# A nanobody against the Potato virus M peptidase domain

The starting design was a nanobody that sat against the Peptidase C23 domain of the Potato virus M RNA replication polyprotein, using both its framework and its binding loops (CDRs).

Target sequence: LRNGCVIESVAQALGTRNADILAVVEERCCEEVVESVQAGLGLNLHHVEIVLQCFDIVGHCNLGDKEITLNAGGKMPFCFDISDEHMSFCG

Starting nanobody: QLQLVESGGGLVQAGGSLRLSCTASGSSGPTGWFRQGPGKEREFVAYISANGGGTYYADSVKGRFTISRDNAKNTLYLQMNSLKSEDTAVYYCAAYDISRGGALVWGKGTRVTVSS

Structure prediction before any mutation:
């Protein structure tokens, strides 16, 4: 997934700016995720799960015709759509 | 610093209604309601997106509770209808505090007691 749309999806869910989400990711997420984001690289679903964990989010994700759950231990449920390496907040 | 103030709790008979309010002071608005019943962990009740377009409810409250928000007042509401004894809990509103690393922050809660 493109890291910019991952950041934007979380920002839309929380109702805040992309820059705010990026700052939290860079400060709190593991080095692998931070390095990928800073290098402008894509994020796989494991990286997305780590980002959601930093915000205590459980993601109910539509992945094509499937439904998957990322970070099942999270407290705040949000819905996301994942298609063609793009992620968006579905409400 | 972000502060959340819940109100509207009280004692109500089963089948009755209550409306909870939560007002946030600070830049982030409240986004969801959780509750903690006697001897239980805090559980999700309802969420509404910042733009008001998306809502989610725990299965146990669907059709009975309605979440809404007034962004001009930075206030979140929970309309609770057809209350059951199992709805007895301390209700907490929640918000994300970006200045505290995106932590999920709670108010002190408002108690709802549903008598049978």
């Amino acid at each position: 997934l493109r890291n910019g749309c991952v950041i934007e999806s979380v920002a839309q869910a929380l109702g805040t700016r992309n820059a705010d989400i990026l700052a939290v990711v860079e400060e709190r997420c593991c080095e692998e995720v931070v390095e990928s984001v800073q290098a402008g690289l894509g994020l796989n679903l494991h990286h997305v799960e780590i980002v959601l964990q930093c915000f205590d989010i459980v993601g109910h994700c539509n992945l094509g015709d499937k439904e998957i759950t990322l970070n099942a231990g999270g407290k705040m449920p949000f819905c996301f759509d994942i298609s063609d390496e793009h992620m968006s907040f579905c409400g | 610093q972000l502060q959340l103030v819940e109100s509207g709790g009280g004692l109500v008979q089963a089948g009755g209604s209550l409306r909870l309010s939560c007002t946030a002071s600070g830049s982030s608005g409240p986004t969801g309601w959780f509750r903690q019943g006697p001897g239980k962990e805090r559980e999700f009740v309802a969420y509404i997106s910042a733009n008001g377009g998306g809502t989610y409810y725990a299965d146990s409250v669907k059709g009975r509770f309605t979440i809404s928000r007034d962004n001009a007042k930075n206030t979140l509401y929970l309309q609770m209808n057809s209350l059951k004894s199992e709805d007895t809990a301390v209700y907490y509103c929640a918000a994300y505090d970006i200045s505290r690393g995106g932590a999920l922050v709670w108010g002190k809660g408002t108690r709802v007691t549903v008598s049978s």

All structures and outcomes here came from prediction, not measurement. Residues are numbered sequentially along each chain, not by an antibody scheme.

The binder's Phe34, Phe44, Tyr47 and Trp106 covered the target stretch from Lys75 to Phe78, and its Ser49 met target Phe89. In CDR3, Tyr96 nestled among hydrophobic target residues, Ile98 lay against target Thr16 and Asp20, and the Gly101 backbone hydrogen-bonded to target Arg28.

## Tyr96 and Ile98 in CDR3

The first trial, I98K, put a positive charge in place of the isoleucine touching target Thr16 and Asp20. The mutant's predicted binding was diminished. No reliable pose emerged, so there was no evidence of the salt bridge that lysine might have formed with Asp20.

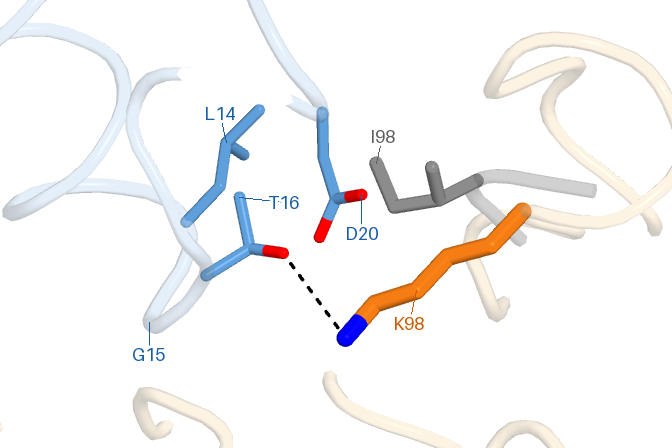
I98K, with the old side chain in gray, the new one in orange, and target Leu14, Gly15, Thr16 and Asp20 in blue. Throughout, dashed lines are the polar contacts of just the one model drawn; only those that persist from model to model count as bonds in the text.

Y96M removed a ring that contacted target Leu14, Phe55, Met76 and Phe78, from a residue that also hydrogen-bonded to the Phe55 backbone. With this mutation, engagement was predicted to be impaired. The binder could not be placed with confidence; flexible methionine may have been a poor substitute for a flat ring bearing a hydroxyl.

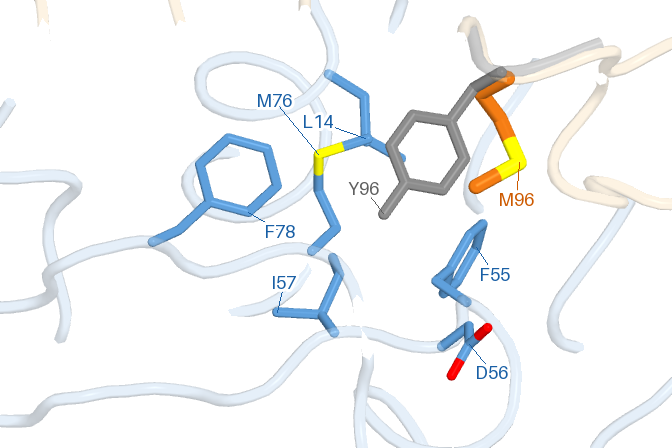
Y96M among target Leu14, Phe55, Met76 and Phe78.

I98N offered target Thr16 and Asp20 a neutral amide instead of isoleucine. Given this mutation, the model expected weaker binding, and the starting design remained the running best. The pose was again uncertain, but losses with both polar replacements suggested that a nonpolar side chain suited this spot despite its polar neighbors.

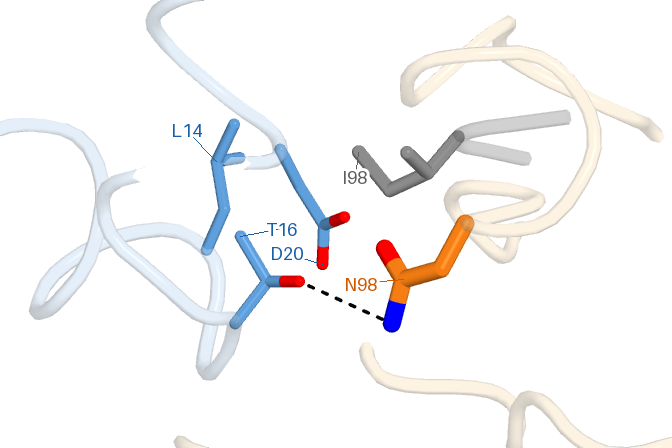
I98N beside target Leu14, Thr16 and Asp20.

## CDR3 and the target helices

The next trial combined R100N and G102V. Binder Arg100 had no consistent target contact, while Gly102 only grazed the target's helical residues Val24, Arg28 and Phe55. Computed against the running best, the pair was positive for binding, and both mutations were carried forward.

Asn100 found no stable partner, whereas Val102 settled against target Val24 and Phe55. Elsewhere, binder Leu104 gained contact with target Asp56, and binder Ile98 lost target Asp20. Added hydrophobic packing was a plausible explanation, although this trial alone could not separate the two mutations.

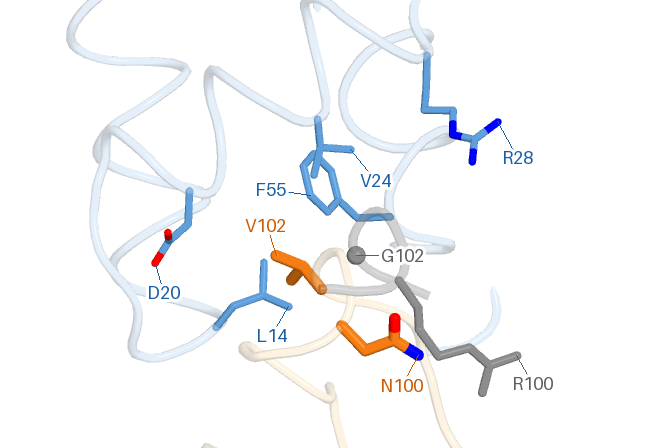
G102V and R100N, shown with target Leu14, Asp20, Val24, Arg28 and Phe55.

G101V added a branched side chain where glycine now just brushed target Val24. The prediction for this pairing was unfavorable, so glycine stayed. Without a dependable pose, contacts could not explain the result.

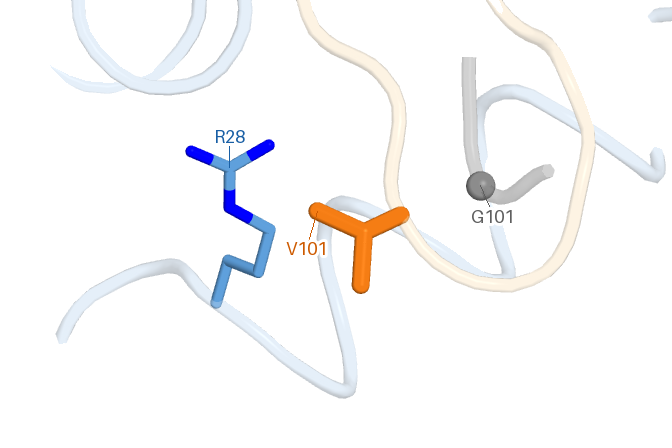
G101V near target Arg28.

L104G stripped away the side chain resting on target Asp56. This mutant's predicted binding was greatly diminished, and it was dropped. Its placement was unresolved, but glycine could have both removed packing surface and loosened CDR3.

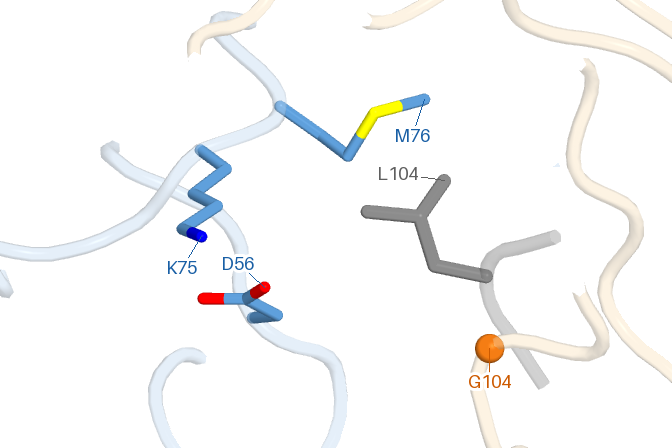
L104G beside target Asp56, Lys75 and Met76.

Y96F kept the ring that lay among target Leu14, Phe55, Met76 and Phe78 but deleted its hydroxyl. When the binder took on this mutation, its expected engagement was impaired, and tyrosine was retained. No trustworthy pose was available. Since neither phenylalanine nor methionine can donate a side-chain hydrogen bond, the link to the target's Phe55 backbone probably mattered.

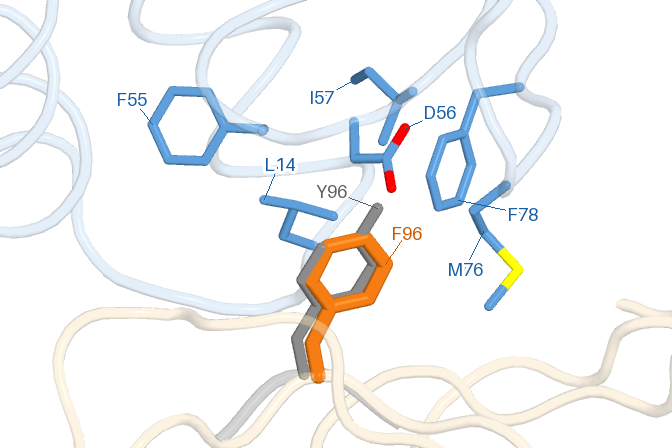
Y96F among target Leu14, Phe55, Met76 and Phe78.

## Across the CDR loops

T31M replaced a CDR1 threonine that had no regular target contact with a longer, nonpolar residue. Given T31M, the model expected much improved binding, and the mutant became the running best. Met31 itself only skimmed target Met76, while binder Pro30 gained contact with target Phe78 and binder Tyr96 lost its packing against target Phe55. These modest changes did not fully explain the gain; methionine may have acted indirectly by repositioning the loops.

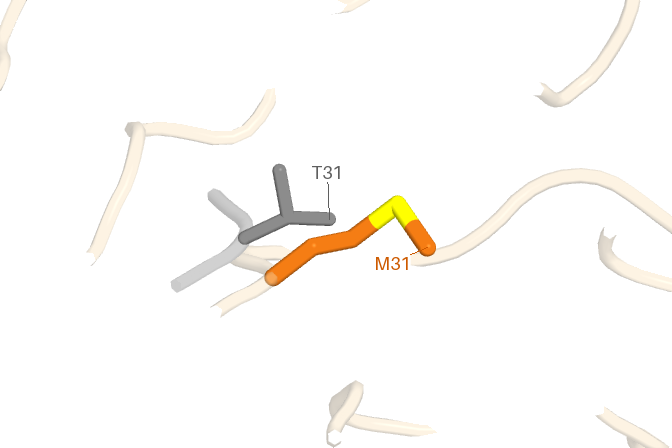
T31M, with no target residue close enough to be drawn.

G101V was then tried in this new background, where the glycine backbone hydrogen-bonded to target Arg28. Compared with the running best, computed binding was about flat, and the mutation was not kept. Val101 lightly touched target Val24, Glu27 and Arg28. Binder Tyr56 traded target Pro77 for packing and a hydrogen bond at the target's Gly91 backbone, while binder Val102 lost its packing against target Val24. Gains and losses may have canceled. The contrast with the earlier G101V trial showed that a mutation's predicted effect could depend on its background.

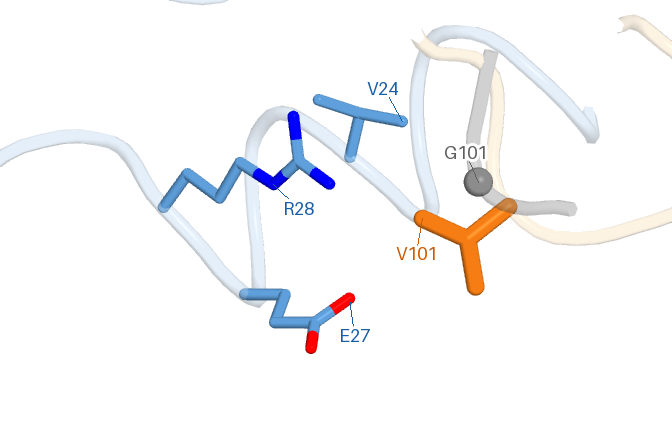
G101V near target Val24, Glu27 and Arg28.

N51S and V102G came together, altering a CDR2 asparagine with no persistent target contact and removing the valine that covered target Val24 and Phe55. For binding to this target, the pair was predicted to be strongly unfavorable and was discarded. Ser51 made no lasting contact either, and Gly102 scarcely reached the valine's partners. Lost packing seemed the likelier cause, though N51S could have contributed.

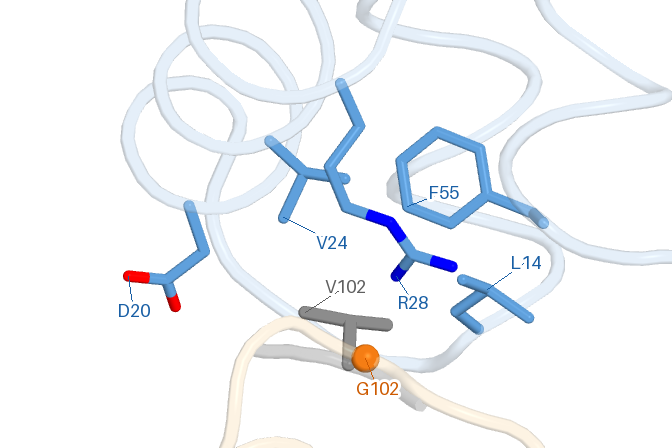
V102G, shown with target Leu14, Asp20, Val24, Arg28 and Phe55.

P30W put a bulky indole where the CDR1 proline rested against target Leu14 and Phe78. The mutant's modeled binding fell sharply, so proline stayed. No convincing pose was found. Tryptophan may have been too large for the space, or the loop may have needed proline's rigidity.

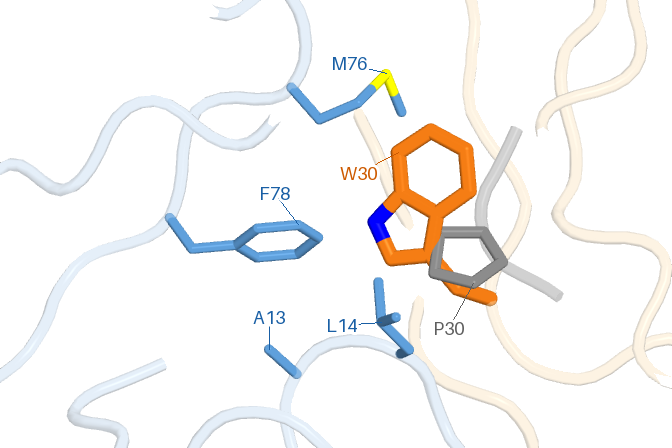
P30W beside target Ala13, Leu14, Met76 and Phe78.

## Around CDR2 and the target strands

S49T added a methyl group to a CDR2 serine that no longer held a steady target contact. With threonine in place, engagement was predicted to be slightly enhanced, and the mutation joined the running best. Thr49 also lacked a consistent partner, so contacts did not explain this small gain.

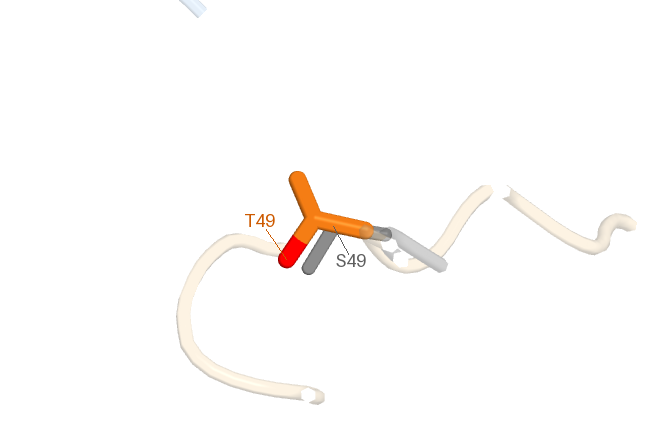
S49T, with no target residue near enough to appear.

Y47I replaced a tyrosine that lay across target Met76, Pro77 and Phe78 and hydrogen-bonded to the target's Gly91 backbone. Given Y47I, the model expected essentially unaltered binding, and the running best kept tyrosine. Ile47 preserved the packing without the hydrogen bond, while binder Leu104 shifted from target Lys75 to Met76. Hydrophobic coverage apparently mattered more here than the hydroxyl, in contrast to position 96.

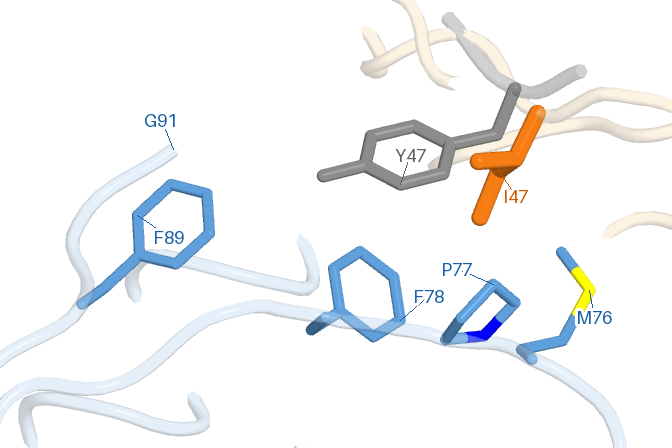
Y47I, shown with target Met76, Pro77, Phe78, Phe89 and Gly91.

## The target's Val24 and Phe55 patch

V102G, this time alone, removed the binder side chain lying against target Val24 and Phe55. Computed against the running best, the outcome was strongly negative for binding, and valine was retained. Gly102 made only glancing contact with Phe55. Binder Tyr47 gained a hydrogen bond to the target's Pro77 backbone, and binder Tyr56 met target Gly91, but these evidently did not compensate. This trial isolated the value of Val102, which most likely came from covering the hydrophobic patch.

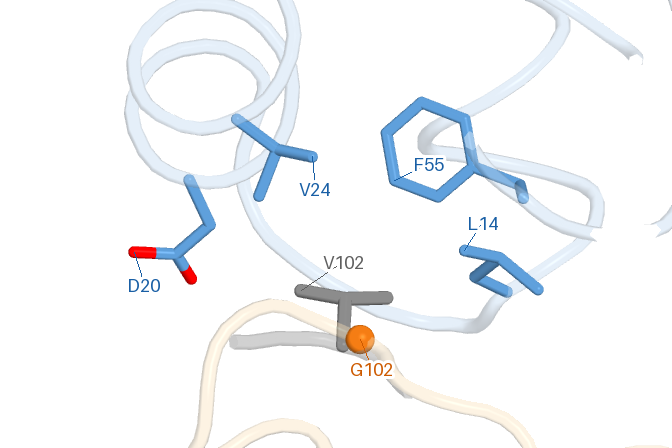
V102G, shown with target Leu14, Asp20, Val24 and Phe55.

## The interface as a whole

The best design overall carried T31M, S49T, R100N and G102V. Its predicted binding was far better than that of the starting design, and its interface was modeled with moderate confidence.

Final nanobody: QLQLVESGGGLVQAGGSLRLSCTASGSSGPMGWFRQGPGKEREFVAYITANGGGTYYADSVKGRFTISRDNAKNTLYLQMNSLKSEDTAVYYCAAYDISNGVALVWGKGTRVTVSS

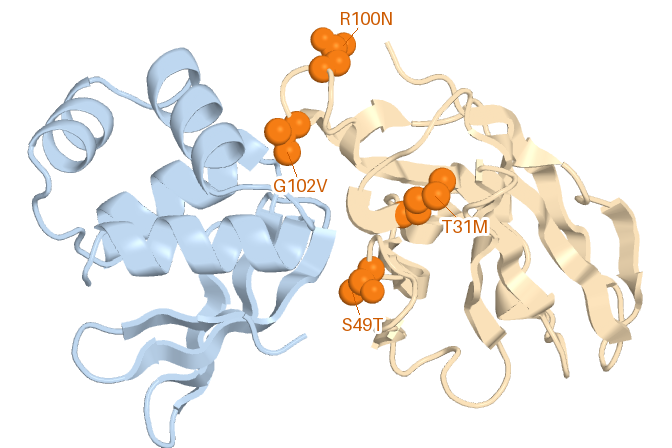
The whole final complex, with the target in pale blue, the binder in pale orange and side chains that differ from the start as orange spheres.

The predictions favored a largely hydrophobic interface. They called for tyrosine at binder position 96, packing against target Leu14, Met76 and Phe78 while hydrogen-bonding to the Phe55 backbone, and for a compact nonpolar valine at 102, covering target Val24 and Phe55. Binder Pro30, Ile98 and Leu104 supplied further packing, and the framework aromatics Phe34, Phe44 and Trp106, which were never varied, covered target Lys75 to Pro77.

Methionine was strongly favored at binder position 31 and threonine slightly at 49, despite little direct contact. Position 47 accepted tyrosine or isoleucine, and valine offered no advantage over glycine at 101. The changes to avoid, according to the predictions, were polar residues at 98, loss of the tyrosine hydroxyl at 96, tryptophan's bulk at 30, and glycine at 102 or 104.